The starting design is an antibody Fv, and it sits across both the helices and the strands of its target, an ABM domain-containing protein from Micromonospora.

Target: MSVITLTQFTIEPGVAGALRTRHTELVAAIRSATPGLVEARLGSVDEQTWVGIWRWDCAEHLQAARRIAPDLPETAAAFSLARAITADDVAVVDEH

Starting design: VH: QVQLQESGPGLVKPSETLSLTCTVSGGFIRNYLFTWIRQPPGKGLEWIGYINLDGRTNYNPSLKSRVTISVDTSKSQFSLKLSSVTAADTAVYYCATAKHGGIFPLYALDVWGHGTTVTVSS VL: DIQMTQSPSSVSASVGDRVTITCRASQGISWYLAWYQQKPGKAPKLLIYAAKFLQSGVPSRFSGSGSGTDFTLTISSLQPEDFATYYCQQNRRYPWTFGQGTKVEIK

The two are predicted to dock like this:
Amino acid sequence: MSVITLTQFTIEPGVAGALRTRHTELVAAIRSATPGLVEARLGSVDEQTWVGIWRWDCAEHLQAARRIAPDLPETAAAFSLARAITADDVAVVDEH
Amino acid sequence: QVQLQESGPGLVKPSETLSLTCTVSGGFIRNYLFTWIRQPPGKGLEWIGYINLDGRTNYNPSLKSRVTISVDTSKSQFSLKLSSVTAADTAVYYCATAKHGGIFPLYALDVWGHGTTVTVSS
Amino acid sequence: DIQMTQSPSSVSASVGDRVTITCRASQGISWYLAWYQQKPGKAPKLLIYAAKFLQSGVPSRFSGSGSGTDFTLTISSLQPEDFATYYCQQNRRYPWTFGQGTKVEIK
């Protein structure tokens, strides 16, 4: 079953452009290093609250990615822009 | 808000099984790890292990042969059993939660119970 | 297992002092480092997660820095309620391990 990961970045509004660039670079680095990332979206709730919405084809591929993602320089680059980060996993139980 | 409270016997005889329960108020959150930690008198903290709501466990290898952690969502509880105890198992035992989620799991122990003292003595 | 070594083991300080506590991991742990405060007879309280993010409700005089193997907790102006023992903890690899603690005492 596919899994969605949510990563919420709380940022100062002036760094939103940098966050978008860093998110693009992070997605590329993840896809280069590990399989199973099907879609990656970055959304905005407001000027300060941004959410990465990533869909994984299965839980096993997400777990493999978790083993390497913390060590990617692109991870540190994206996280450096945030004042706070929260995260969640969403099991997909229905799609239309 | 999740709140945690440990309960169980404070005195356990050597070679018996230590059994503790953590009562969870505020409901179980799917993306939390339900964790046991202990602290021997005057010493630092030792991670025992965790369970998630799917029943997946992870145990400290130093204790793995003697540890069972389980969850009962109908009672809003998770538990620790530690078999074949000795005096070295005397400690304050804490239950705690760790958030996990996203590709970068941040496993910080954000909510703790008050702790319960367990003494292993003849 | 990843060993976490804190320095110093204790520090004597006065109200208003800047206090710095270091934590060294025996292997790289990226940002997977938390800091806790513990007062006698109480459970630990989370201060810092992911090396640098302040937990909600924690005063801004606490800050964390570092990545990889070397990490620092700083209290910019020590307050009477900050006299406690401080622990770092890595959660990059199992088993999760704690530093031995740093006791901050009244001078």

All the structures and outcomes here come from computation, and none from experiment. Binder residues are marked HC or LC for heavy or light chain, numbered sequentially along each, and unmarked residues belong to the target.

CDR-H3 lies at the center. HC Ile103 and HC Phe104 fill a hydrophobic hollow lined by Leu26, Trp54, Trp56, Ala69 and Phe79, while the backbone of HC Gly102 hydrogen-bonds to Arg66, Asp88 and Asp89. HC Asn31 also bonds to those aspartates. Alongside, the light chain covers Pro70, Phe79 and the strand around Ile85, and LC Arg92 forms a salt bridge with Asp71. This design is our first parent sequence.

## HC 103 and 104

We begin with HC Ile103 to Val and HC Phe104 to Glu, and the variant is predicted to bind worse. The valine gives up Ile30 and Ala69, and the glutamate loses Leu26 and Ala69. Placing a charge among hydrophobic side chains is probably costly, though the two mutations are not separated here.

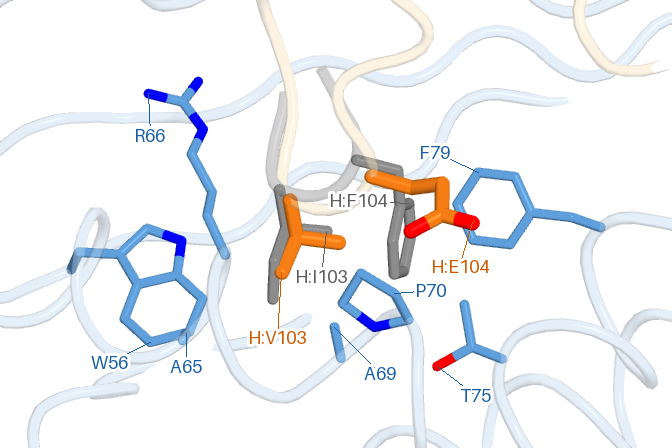
HC Ile103 to Val and HC Phe104 to Glu near Trp56 and Phe79, with old side chains gray, new ones orange and target residues blue. These views use one predicted model apiece and draw its polar contacts as dashes; the text follows the consensus of the predictions, so the two can differ.

## HC 102

With HC Gly102 to Lys, the modelled interaction gets far weaker. The glycine made backbone hydrogen bonds to the target, whereas the lysine variant cannot be placed with confidence. The loop may need glycine's small size or backbone freedom here.

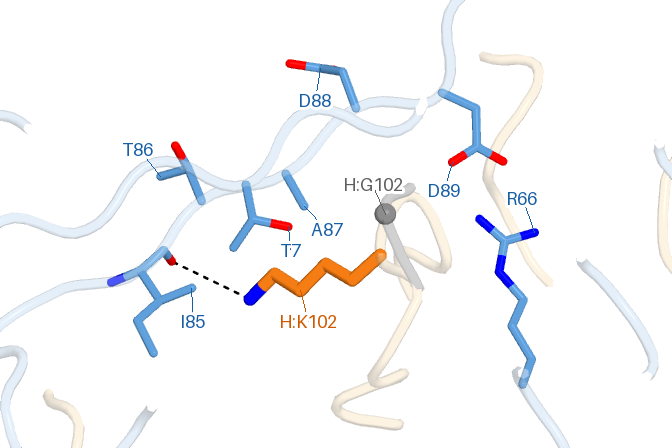
HC Gly102 to Lys near Arg66, Asp88 and Asp89.

## LC 49 and 53

LC Tyr49 to Glu with LC Phe53 to Gly is inferior by the score. The tyrosine's hydrogen bond to the Ile85 backbone goes, as does the phenylalanine's packing along Arg83, Ala84 and Ile85. Their replacements only graze the strand.

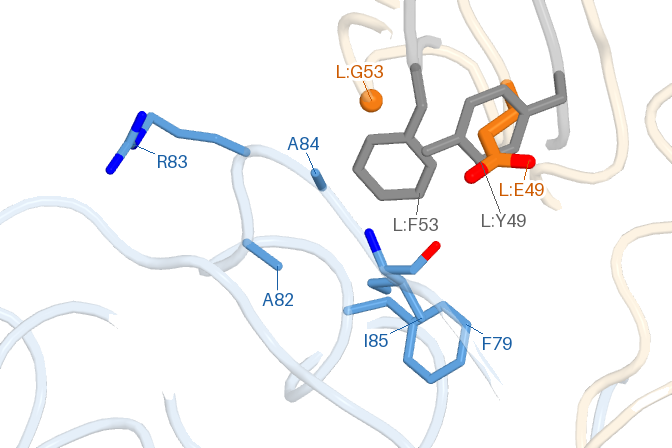
LC Tyr49 to Glu and LC Phe53 to Gly beside Arg83, Ala84 and Ile85.

## HC 100

Next is HC His100 to Glu, which is predicted to bind better. The histidine merely brushed Asp89, but the glutamate lies against Arg66 and forms a salt bridge with it. That charge pairing plausibly explains the gain, and this variant becomes the parent sequence.

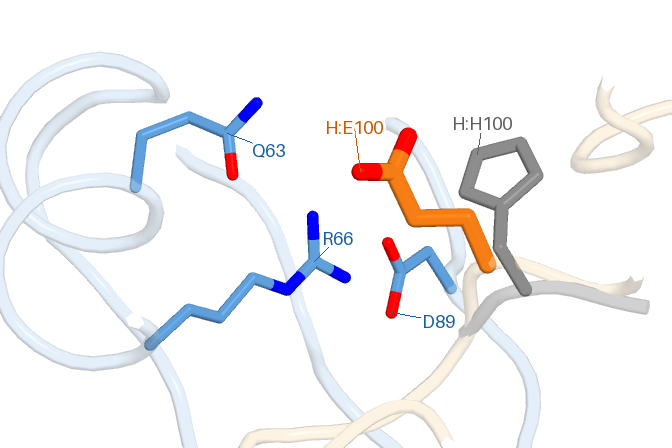
HC His100 to Glu near Gln63, Arg66 and Asp89.

## HC 101 and LC 31

Combine HC Gly101 to Arg with LC Trp31 to Thr, and the modelled interaction weakens. The arginine gains a salt bridge with Asp88, but the threonine keeps none of the tryptophan's packing on Thr75, Ala76 and Phe79. The lost hydrophobic cover may outweigh the new charge pair.

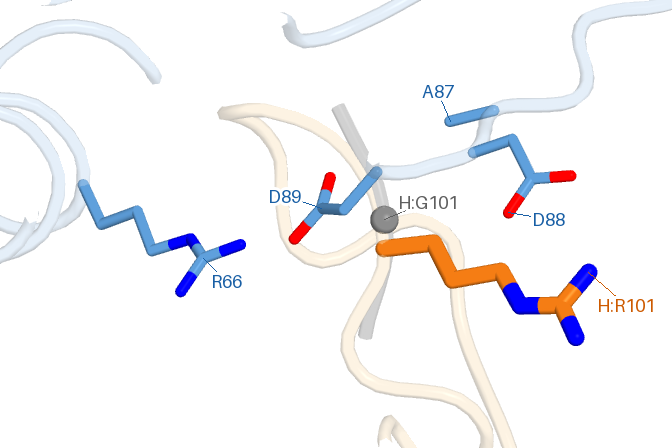
HC Gly101 to Arg beside Ala87 and Asp88.

## LC 31 and 32

LC Trp31 to Tyr with LC Tyr32 to Leu is superior by the score. The new tyrosine trades Thr75 and Ala76 for Pro70 while staying on Phe79, and the leucine keeps its position's contact with Pro70. Aromatic rings stack well on proline, which may help, but the credit belongs to the pair. Both are carried forward.

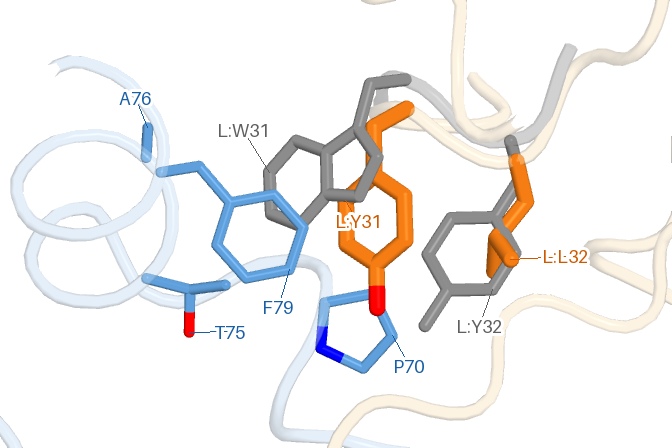
LC Trp31 to Tyr and LC Tyr32 to Leu near Pro70 and Phe79.

## HC 102 and 103

For HC Gly102 to Asp with HC Ile103 to Trp, predicted binding is much worse. Both reach Thr7, but the backbone bonds from HC 102 to Asp88 and Asp89 disappear. The tryptophan takes over Leu26 and Thr75, apparently displacing HC Phe104. New contacts can come at the expense of the loop's fit.

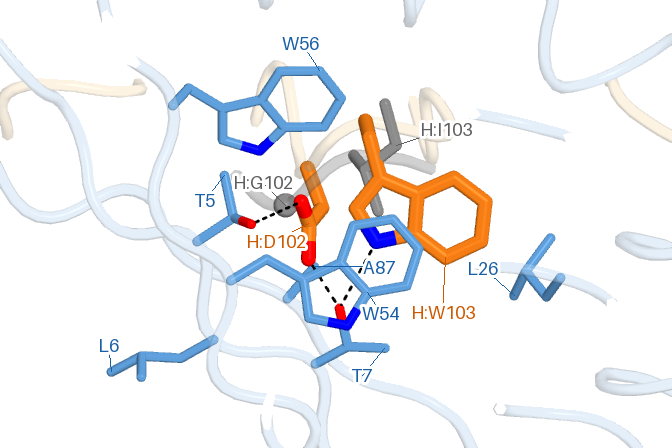
HC Gly102 to Asp and HC Ile103 to Trp near Thr5, Thr7, Trp54 and Trp56.

## HC 56 and 100

HC Arg56 to Ser with HC Glu100 to Gln leaves the score about level. The arginine was hardly engaged, but the glutamine surrenders the salt bridge with Arg66 and a hydrogen bond to Gln63. Extra packing by HC Phe104 and HC Pro105 might compensate. The parent sequence stays.

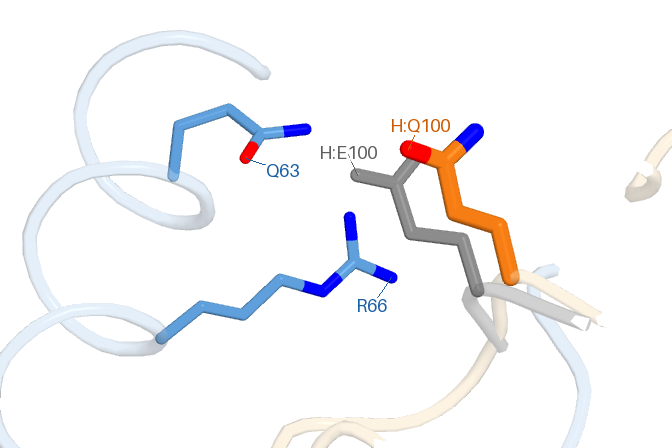
HC Glu100 to Gln beside Gln63 and Arg66.

## HC 103 and LC 52

Pairing HC Ile103 to Val with LC Lys52 to Arg strengthens the modelled interaction. Valine keeps Trp54, Trp56 and Ala65 and exchanges Arg66 and Ala69 for Leu62, while HC Phe104 now reaches Trp54. Arginine, with more donors than lysine, bonds to the backbone of Ala82 as well as Phe79. Both enter the parent sequence. Since valine is acceptable here, suspicion for the first variant falls on its glutamate.

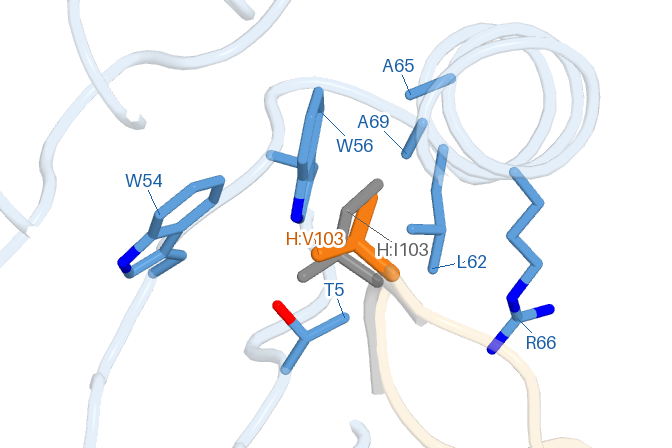
HC Ile103 to Val near Trp54, Trp56, Leu62 and Ala65.

## HC 103 and 105

HC Val103 to Ile with HC Pro105 to Tyr is predicted to bind worse. Isoleucine reaches Ile30 and Ala69, but HC Phe104 loses Trp54, and the tyrosine lies on Arg66 where the proline met Pro70. Removing proline's rigidity could unsettle the loop, although either mutation may be responsible.

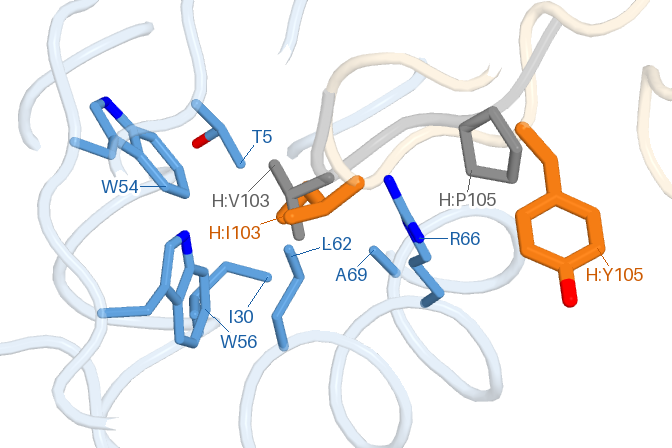
HC Val103 to Ile and HC Pro105 to Tyr near Trp54, Trp56 and Arg66.

## HC 102 and LC 53

HC Gly102 to Gln with LC Phe53 to Asn is far inferior by the score. The glutamine keeps backbone bonds to Arg66 and Asp89 but loses the one to Asp88. The asparagine replaces broad packing from Ala82 to Ile85 with backbone hydrogen bonds, and HC Leu106 leaves the strand too.

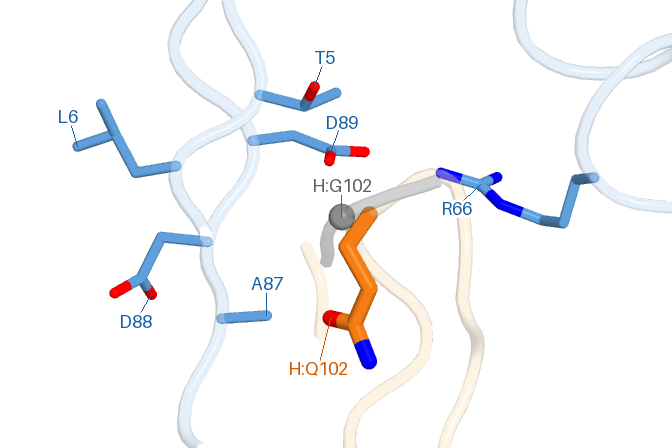
HC Gly102 to Gln near Arg66, Ala87, Asp88 and Asp89.

## HC 101 and LC 49

After HC Gly101 to Ser and LC Tyr49 to Asn, predicted binding is essentially unchanged, so neither is kept. Serine rests on Ala87 and Asp88, while the tyrosine's bond to Ile85 and several heavy-chain hydrogen bonds vanish. The tyrosine seems dispensable, which hints that LC Phe53 mattered more when both were replaced.

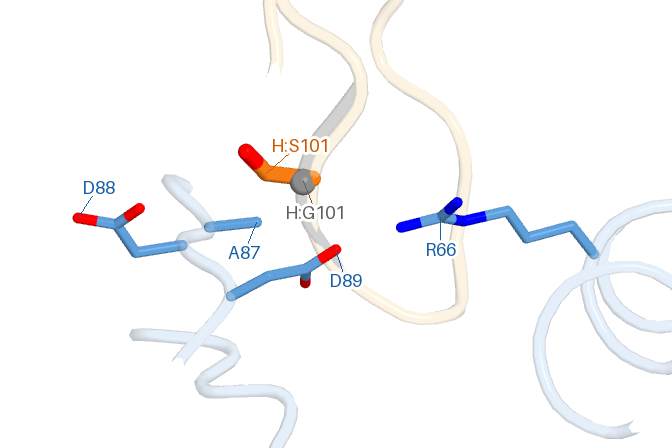
HC Gly101 to Ser beside Ala87 and Asp88.

## LC 30

LC Ser30 to Tyr makes the modelled interaction weaker. The ring touches Pro70 and Asp71, but the serine's hydrogen bond to the Pro70 backbone is gone, along with that of LC Arg92 to the Arg67 backbone. A small hydroxyl side chain appears to fit this edge better.

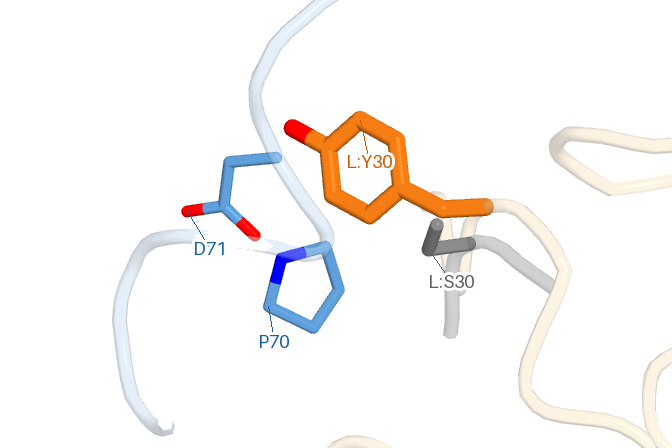
LC Ser30 to Tyr next to Pro70 and Asp71.

## HC 103 and 104 again

HC Val103 to Ile with HC Phe104 to Ile scores as inferior. At HC 103, isoleucine again reaches Ile30 and Ala69. At HC 104, it holds Thr75 and Phe79 but misses the ring's contacts with Leu26 and Trp54. This suggests that the hollow needs reach as well as hydrophobicity, though neither mutation is isolated.

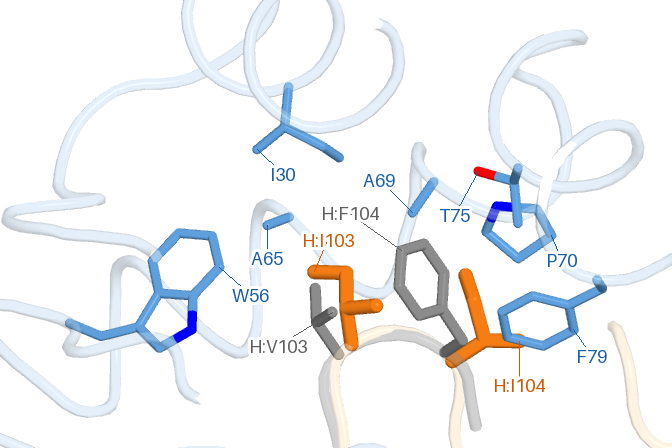
HC Val103 to Ile and HC Phe104 to Ile near Trp56, Ala69 and Phe79.

## HC 99 and LC 52

HC Lys99 to His with LC Arg52 to Ile is predicted to bind about equally well. Histidine, replacing a loosely engaged lysine, bonds to the Ala87 backbone and packs on Asp88. The arginine's backbone bonds are lost, as is the HC Glu100 salt bridge. Gains and losses may cancel, and the parent sequence stands.

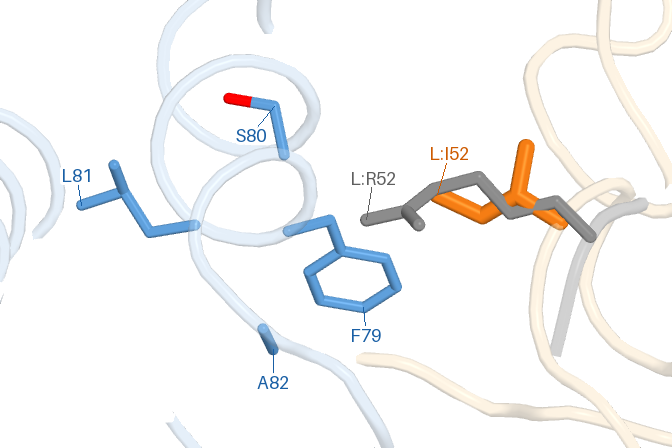
LC Arg52 to Ile near Phe79 and Ala82.

## HC 101

HC Gly101 to Met makes little difference to the score and is not kept. Methionine adds packing on Ala87 and Asp88, while HC Asn31 loses its hydrogen bonds and HC Gly102 loses its backbone bond to Asp88. So that bond alone is unlikely to explain the sensitivity of HC 102.

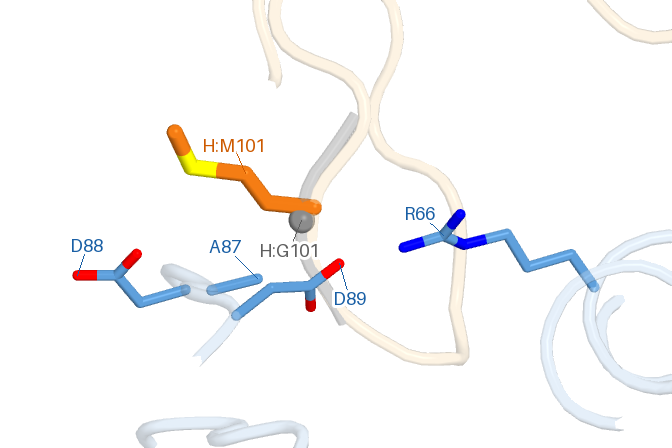
HC Gly101 to Met beside Ala87 and Asp88.

## HC 101 and 102

With HC Gly101 to Gln and HC Gly102 to Tyr, the modelled interaction is much weaker. Glutamine bonds to the Ala87 backbone, and tyrosine spreads over Leu62, Gln63 and Arg66, giving up the glycine's backbone bonds to Arg66 and Asp88. Since HC 101 has tolerated other side chains, the tyrosine is the likelier cause.

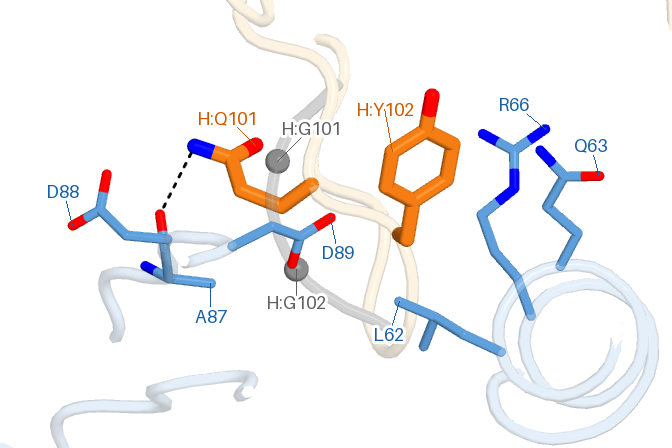
HC Gly101 to Gln and HC Gly102 to Tyr near Leu62, Arg66 and Ala87, with the old binder laid onto the new pose.

## What the predictions favor

The best design carries HC Glu100, HC Val103, LC Tyr31, LC Leu32 and LC Arg52. It is predicted to bind far better than the start, with a confidently modelled interface.

Final design: VH: QVQLQESGPGLVKPSETLSLTCTVSGGFIRNYLFTWIRQPPGKGLEWIGYINLDGRTNYNPSLKSRVTISVDTSKSQFSLKLSSVTAADTAVYYCATAKEGGVFPLYALDVWGHGTTVTVSS VL: DIQMTQSPSSVSASVGDRVTITCRASQGISYLLAWYQQKPGKAPKLLIYAARFLQSGVPSRFSGSGSGTDFTLTISSLQPEDFATYYCQQNRRYPWTFGQGTKVEIK

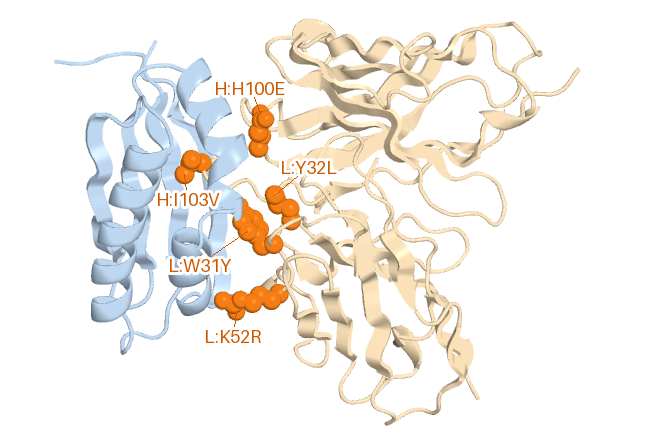
The whole final complex, with the target pale blue, the binder pale orange and side chains that differ from the start as orange spheres.

Above all, the predictions favor glycine at HC 102, since every variant replacing it falls far behind. In the hollow by Trp54, they favor a compact hydrophobic residue at HC 103 and phenylalanine at HC 104, followed by proline. Glutamate at HC 100 suits Arg66, though its salt bridge is not indispensable, and HC 101 accepts serine or methionine without benefit.

On the light chain, they favor serine at LC 30, an aromatic at LC 31 and leucine at LC 32 around Pro70 and Phe79. Toward the strand, they favor phenylalanine at LC 53 and, less firmly, a hydrogen-bond donor at LC 52. Avoid any side chain at HC 102, charge or excess bulk in the hollow, a large ring at LC 30, and stripping away the aromatics that cover Phe79 and the strand.